The starting design is a nanobody directed at a peptidase S24/S26A/S26B/S26C domain-containing protein from a Gammaproteobacteria bacterium. Its structures, and all effects on binding, are computed predictions rather than measurements.

Target: MSDTDIKAQIEAELAQGSCAASELIALQVIGDSMEPEFKHGAIVVIDQDAVIRDRVYVLVMIEGGLALRQLLIEDERYIIQPLNDAYMHERQEVPQSALKGVIVQQTPPKGRRKDRIIYTYES

Starting nanobody: QVQLVESGGGLVQPGGSLRLSCAASGFTFSDYAMNWYRQVPGQGLEWVTSISDDGGTRYADSVKGRFTVSRDNPKSTVSLQMNSLKPEDTGVYYCMALSDDDYDDEHWGQGTQVTVSS

The predicted pose of the binder on its target:
């Protein structure tokens, strides 16, 4: 059972002003499977068009729905894993088609705009 | 005009220490959250640590227990004490400032090189 039950319908208020971020969505982190990096209640911004590469944090479709995981690329295989050691049994291989986007920003729980963390990934 | 200037980088052996400093001007320093990011050649920027306007700190897991961030609001500086340095800490370290104003983008310094090598 995935402990991250992210409602894909939670639309971000990221599209403000004249610049809409149509390939970006905001989701709330539910559960503790990605601690310590992502805490329950954090808001993540997902870039659905980002290049997939080793060690990025991803939105991924697994049994039970969408989850947030770290991606490892090993010998051309896509391995996803939680960051919290208590969930290491959920480490698994997935097809590339299960990867739905890359986390590019987070705001911690109850965080302000000035508290955000930006994730950039070289192509 | 906003300016952030990092200093204190250098070459150090594994296990060594360095202290980075970032001098800020052109904005009300006490209103901003201050951040350190680092960049390894061929990779993107990696968040290292943040210190909020009220002094609260957060650290990337890879540096917890080894790095300590602090700020001195009267002097408009943020500092990063780096201990127990590892080769994987090598990179260009950037100071970055964030406000709550929707029309105020992040402000970046020009970076200081840290090299951890035997």
């Amino acid at each position: 059972m995935s402990d991250t039950d992210i409602k894909a319908q939670i639309e971000a208020e990221l599209a403000q002003g004249s610049c809409a971020a149509s390939e970006l969505i905001a989701l709330q982190v539910i559960g503790d499977s990605m601690e310590p990096e992502f805490k329950h209640g954090a808001i993540v911004v997902i870039d659905q068009d980002a290049v997939i590469r080793d060690r990025v944090y991803v939105l991924v479709m697994i049994e039970g729905g969408l989850a947030l995981r770290q991606l490892l690329i090993e010998d051309e295989r896509y391995i996803i894993q939680p960051l919290n050691d208590a969930y290491m049994h959920e480490r698994q291989e997935v097809p590339q088609s299960a990867l739905k986007g890359v986390i590019v920003q987070q705001t911690p729980p109850k965080g302000r705009r000035k508290d955000r963390i930006i994730y950039t990934y070289e192509s | 005009q906003v300016q952030l200037v990092e200093s204190g980088g250098g070459l150090v052996q594994p296990g060594g220490s360095l202290r980075l400093s970032c001098a800020a001007s052109g904005f009300t320093f006490s209103d901003y959250a201050m951040n350190w990011y680092r960049q390894v050649p061929g990779q993107g920027l990696e968040w290292v640590t943040s210190i909020s306007d009220d002094g609260g700190t957060r650290y990337a897991d890879s540096v917890k227990g080894r790095f300590t961030v602090s700020r001195d609001n009267p002097k408009s500086t943020v500092s990063l004490q780096m201990n127990s340095l590892k080769p994987e800490d090598t990179g260009v370290y950037y100071c970055m400032a964030l406000s709550d104003d929707d029309y105020d983008d992040e402000h970046w310094g020009q970076g200081t090189q840290v090299t951890v090598s035997s």

Residues are numbered sequentially along each chain, not by an antibody convention. The nanobody sits against the target's C-terminal stretch, where R112, R113, K114 and R116 form a basic patch. Binder D53, D100, D102 and E106 meet this patch with salt bridges, while A33 and L98 lie against target K114. Further along, framework residues W47 and Y37 rest on target I117 and I118, respectively.

When S52G and D100S are introduced in round 1, the predicted complex is far weaker, with no reliable placement of the binder. S52 only grazes the target, but D100 forms a salt bridge with target K114 and hydrogen bonds to the backbone of R113 and K114. Losing that carboxylate is the likelier cause, though the paired mutations cannot be separated. The starting design remains the running best.

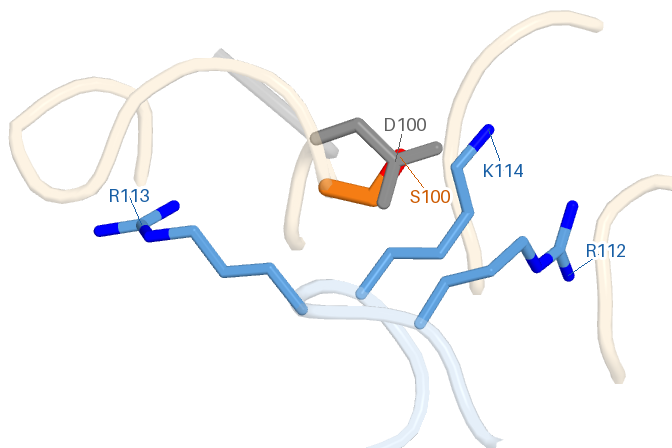
D100S overlaid on the earlier pose near target R112, R113 and K114, with the old side chain gray, the new one orange and target residues blue. Here and below, any dashes link polar atoms that lie close in one sampled model; the text counts only contacts that most of the models share.

Round 2 tests A33D on the target: probable severe impairment. The small CDR1 alanine lies against target K114, and the aspartate variant finds no credible pose. An acid beside a lysine may look attractive, but this spot probably has too little room, or too little water, for a carboxylate. Alanine stays.

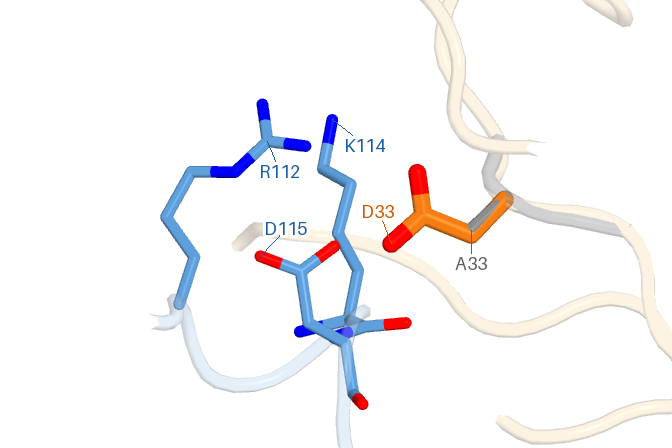
A33D overlaid on the earlier pose, with target R112, K114 and D115.

The D53V, D101E form of round 3 is predicted to grip the target far less tightly, and it is dropped. Valine cannot reproduce the salt bridges from D53 to target R112 and K114. D101 bonds to target R113 through its backbone, which glutamate could in principle still do. Suspicion therefore falls on position 53, although there is no dependable model of the variant to confirm it.

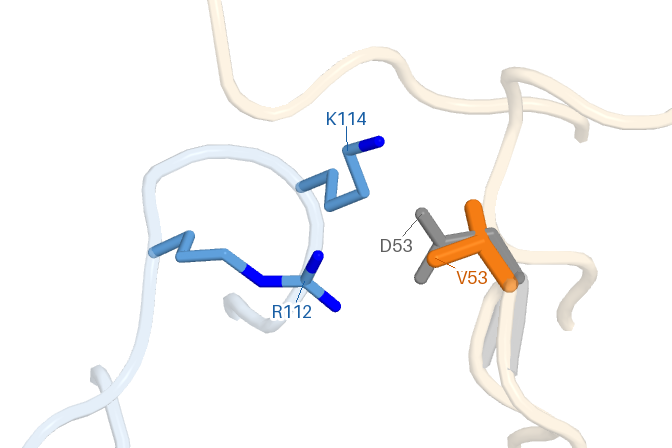
D53V overlaid on the earlier pose, with target R112 and K114.

When S99D is introduced in round 4, the modelled complex is much weaker and its arrangement uncertain. The serine only brushes target R113, K114 and R116, so its contacts do not explain the loss. Another charge just before D100, D101 and D102 may disturb the shape of CDR3. The serine is kept.

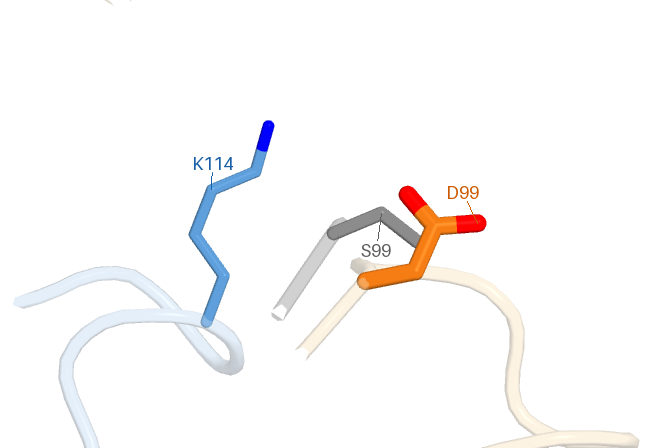
S99D beside target K114.

Round 5 pairs L98N with E106V: probable impairment. N98 stays against target K114 and R116, as the leucine does, and adds a hydrogen bond to R116. V106 trades the glutamate's salt bridge with R116 for nonpolar contact with target I118. The new contacts apparently do not repay the lost charge pair and leucine surface, so the starting design stands.

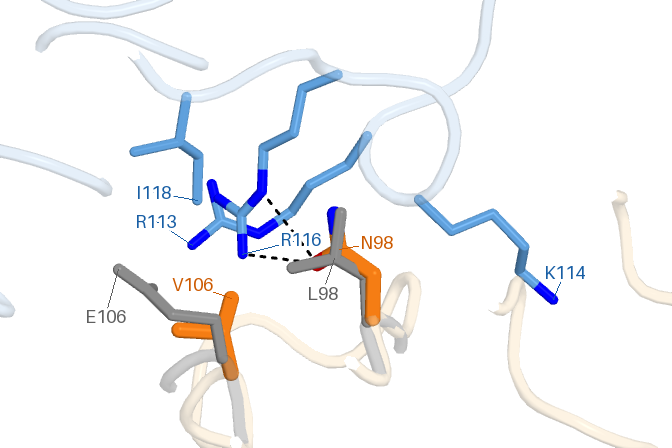
L98N and E106V with target R113, K114, R116 and I118, the old binder overlaid on the new pose.

The Y32E, R58W, Y59F form of round 6 is predicted to hold the target more tightly, and it becomes the running best. E32 makes a salt bridge with target K114, where the tyrosine has no steady contact. R58's hydrogen bond to the backbone of target D115 gives way to one from W58 to the backbone of E37, and the indole lies against E37, P108 and I117. F59 merely skims E37.

The pose shifts, bringing binder W47 to target Y119 and T120 while A33 and D53 lose close packing against K114. A large ring plausibly suits the proline and isoleucine surface better than arginine does, but the gain belongs to the three mutations together.

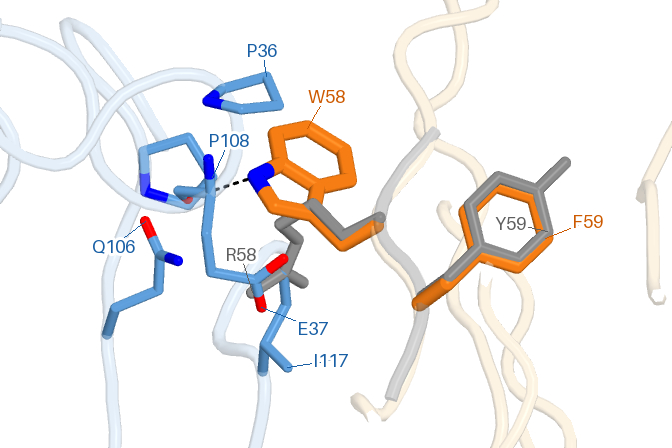
R58W and Y59F with target P36, E37, Q106, P108 and I117, the old binder overlaid on the new pose.

When D31Q, W58L and D100Q are introduced in round 7, the predicted complex is far weaker, without a well-defined pose, and all are discarded. D31 binds target R112 and K114 through its backbone. Leucine gives up the indole's hydrogen bond and broad face, and glutamine cannot keep D100's salt bridge to K114. This echoes round 1, though again D100 does not change alone.

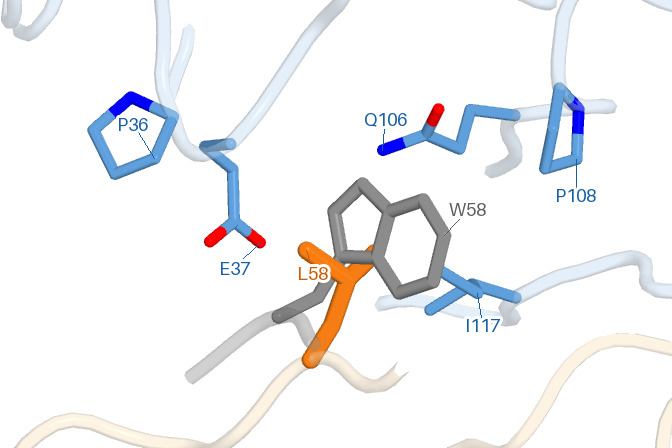
W58L with target P36, E37, Q106, P108 and I117.

Round 8 combines E32L, L98P and E106R: probable severe impairment, with no trustworthy pose. E32L removes a salt bridge to target K114. Proline replaces a leucine that touches target K114, R116 and I118, and it also constrains the CDR3 backbone. E106 has little contact here, but arginine brings positive charge toward a basic region. Any of these could contribute, and none is kept.

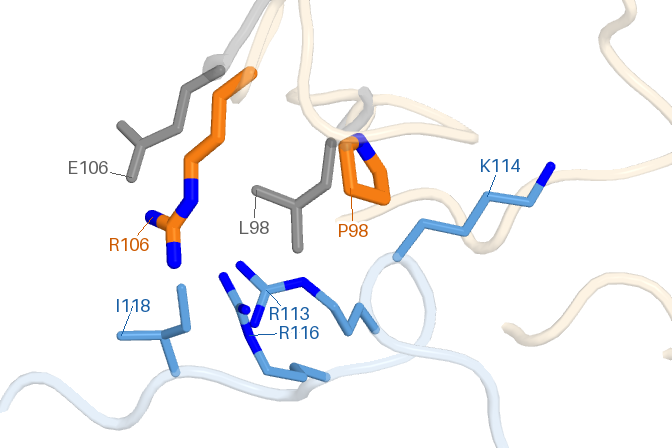
L98P and E106R overlaid on the earlier pose, with target R113, K114, R116 and I118.

The E32Y, D104E form of round 9 is expected to grip more tightly and takes over as the running best. Locally, both mutations look like losses. The restored Y32 only grazes target K114, and E104 has no steady partner, whereas D104 pairs with target R113 and R116. The pose shifts, however: binder A33 returns to K114, D53 gains a salt bridge to it, and W47 meets target E37, while the backbone bonds to T120 lapse. Better seating around K114 may outweigh the surrendered salt bridges.

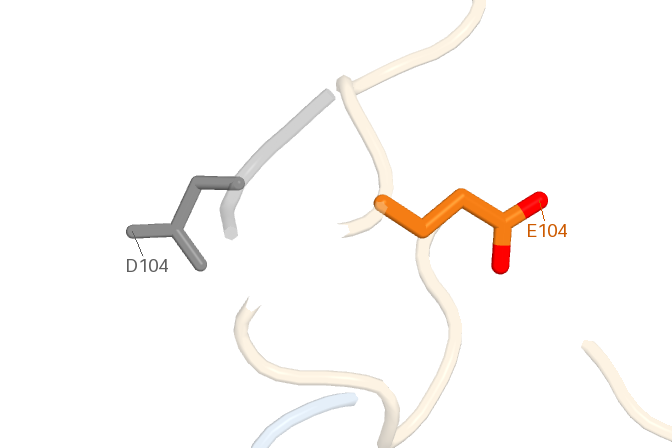
D104E, with the old binder overlaid on the new pose and no target residue close enough to be drawn.

When D53Y, W58F and L98Y are introduced in round 10, the computed complex is far weaker and cannot be placed with confidence. D53Y removes salt bridges to target R112 and K114, and L98Y puts a bulky ring where leucine fits against K114 and R116. W58F shrinks the side chain covering target P108 and I117. Lost charge and crowding at the basic patch are plausible causes, and the running best is unchanged.

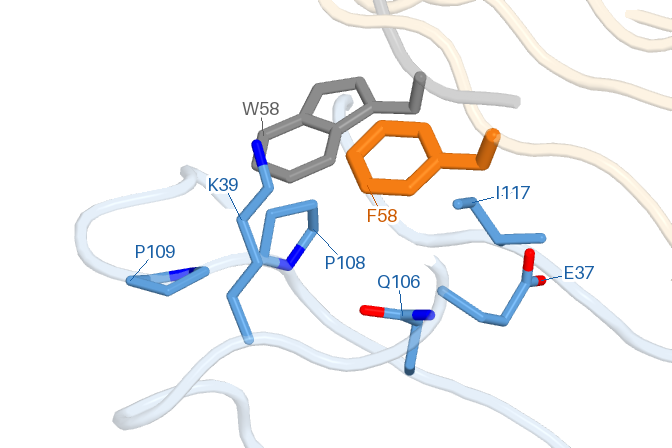
W58F with target E37, K39, Q106, P108, P109 and I117.

Round 11 brings N35H, W58F and D105E: probable improvement, and all are carried forward. N35 only brushes target R116, whereas H35 hydrogen bonds to the backbone of target K114 and lies against D115. F58 keeps contact with P108 but not I117, and position 105 has no steady contact before or after. As the pose shifts, binder S52 bonds to D115, L45 reaches target I10 and T120, and W47 leaves Y119.

The histidine is an appealing explanation, though it is not tested alone. Since F58 is tolerated here, the previous round's result more likely stems from D53Y or L98Y.

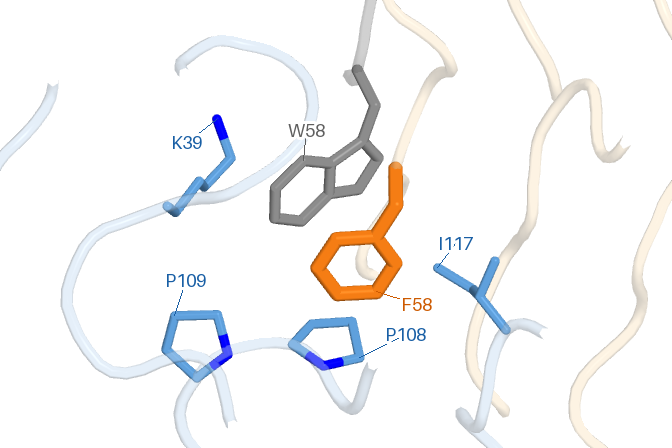
W58F with target K39, P108, P109 and I117.

The S50V, F59L, E106L form of round 12 is predicted to grip far less tightly and is set aside. V50 makes fuller contact with target I117 than serine does, and L59 remains marginal near E37. L106 keeps the contacts with target E11 and L14 while removing a like-charge clash with E11. These changes look benign, but binder D102 loses its salt bridge to target R113. That may contribute, though the contacts hardly account for so large a drop.

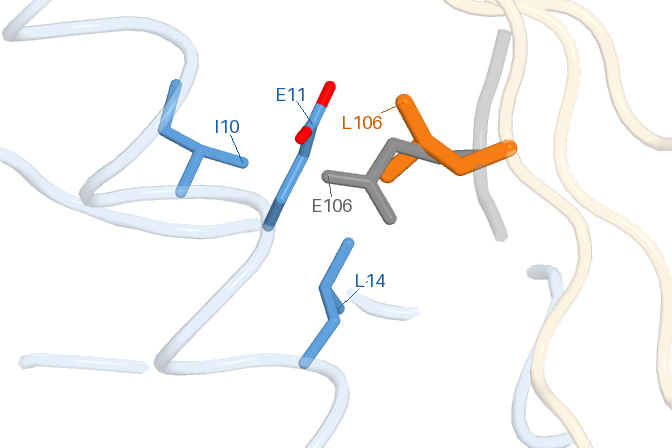
E106L with target I10, E11 and L14.

When D31Y, H35N and E106H are introduced in round 13, the predicted complex is much weaker, with no convincing pose, and the round 11 design stands. The reversion removes the histidine that engages target K114 and D115, but earlier designs dock with N35, so it is unlikely to be the whole story. Tyrosine may disturb D31's backbone bond to K114, and histidine at 106 alters the contact with target E11 and L14.

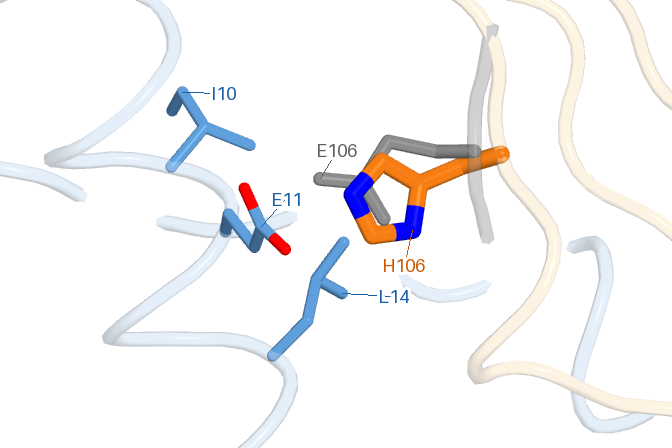
E106H overlaid on the earlier pose, with target I10, E11 and L14.

Round 14 tests D53G, S99A and D102F: probable severe impairment, and no settled pose. S99 has only glancing contacts, but the other mutations strip away D53's salt bridges to target R112 and K114 and D102's to R113. Neutralizing both acids probably leaves the basic patch poorly matched. None of these is retained.

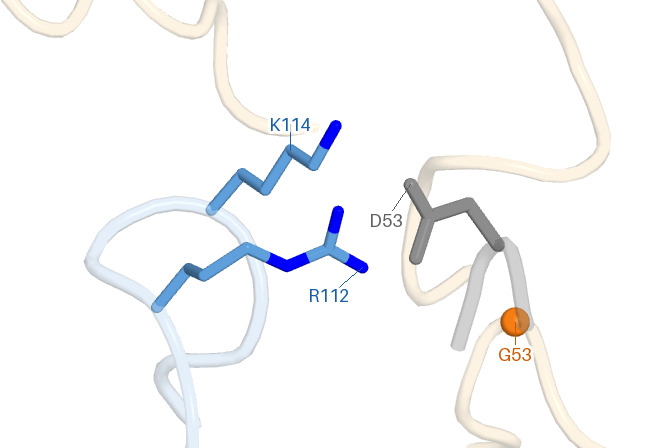
D53G with target R112 and K114.

The D102K, E106W form of round 15 is predicted to hold the target far less tightly, lacks a reliable pose, and is dropped. Lysine puts a positive charge where D102 pairs with target R113, presumably turning attraction into repulsion. Tryptophan removes the like charge near target E11 but adds considerable bulk beside L14, so it may share the responsibility.

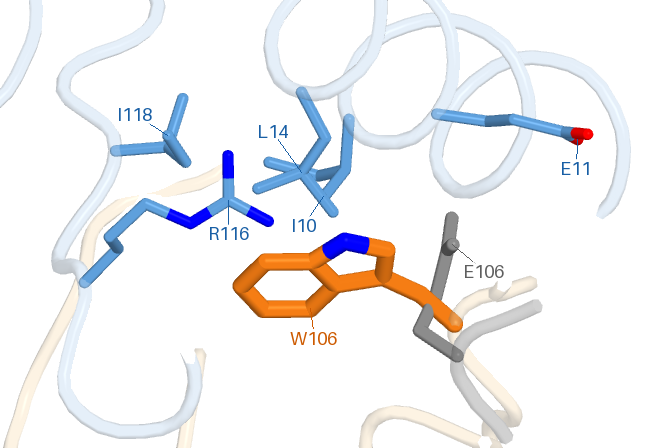
E106W overlaid on the earlier pose, with target I10, E11, L14, R116 and I118.

When F58I is introduced in round 16, the predicted complex is tighter, and the mutation is kept. Phenylalanine rests on target P108, while isoleucine reaches both P108 and I117. Elsewhere, binder W47 regains target Y119, L98 meets R113, and the backbone of S99 bonds to R113. This single mutation earns the credit, and its compact, branched shape probably lets the neighboring surfaces settle together.

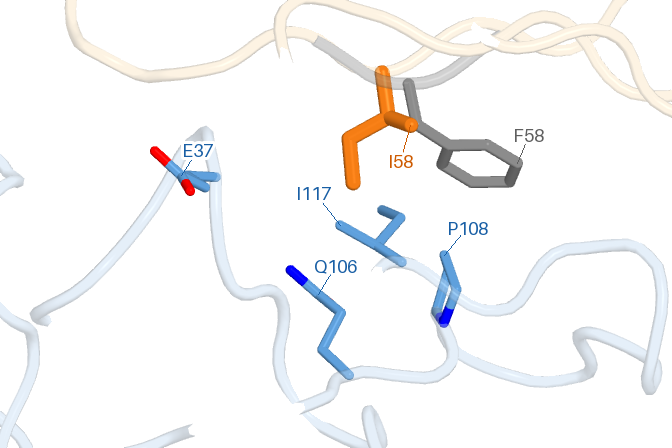
F58I with target E37, Q106, P108 and I117.

This design is the best overall, with a confidently modelled interface and predicted binding far better than at the start. It carries N35H, R58I, Y59F, D104E and D105E, with position 32 back to tyrosine.

Final nanobody: QVQLVESGGGLVQPGGSLRLSCAASGFTFSDYAMHWYRQVPGQGLEWVTSISDDGGTIFADSVKGRFTVSRDNPKSTVSLQMNSLKPEDTGVYYCMALSDDDYEEEHWGQGTQVTVSS

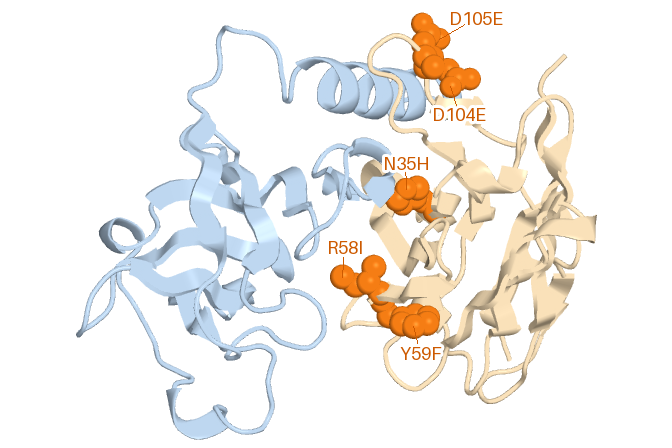
The whole final complex, with the target pale blue, the binder pale orange and side chains that differ from the start as orange spheres.

The predictions favor a binder that meets target R112, R113 and K114 with well-placed acids at positions 53, 100 and 102. Every variant replacing one of these fares far worse, though always alongside other mutations. Around K114 and D115, the favored arrangement is a small A33, an aliphatic L98, and hydrogen bonding from H35 and S52. The neighboring surface of target P108, I117 and Y119 suits nonpolar side chains, with W47 in the framework and isoleucine preferred to phenylalanine at 58. Binder Y37, G44 and L45 secure the target's tail through hydrogen bonds.

The predictions argue against neutralizing or reversing the central acids, and equally against adding acids indiscriminately: aspartate at either 33 or 99 is enough to lose the modelled pose. Variants replacing L98 or E106 also fare worse, although neither position changes alone. Negative charge appears to help this binder only where the geometry accommodates it.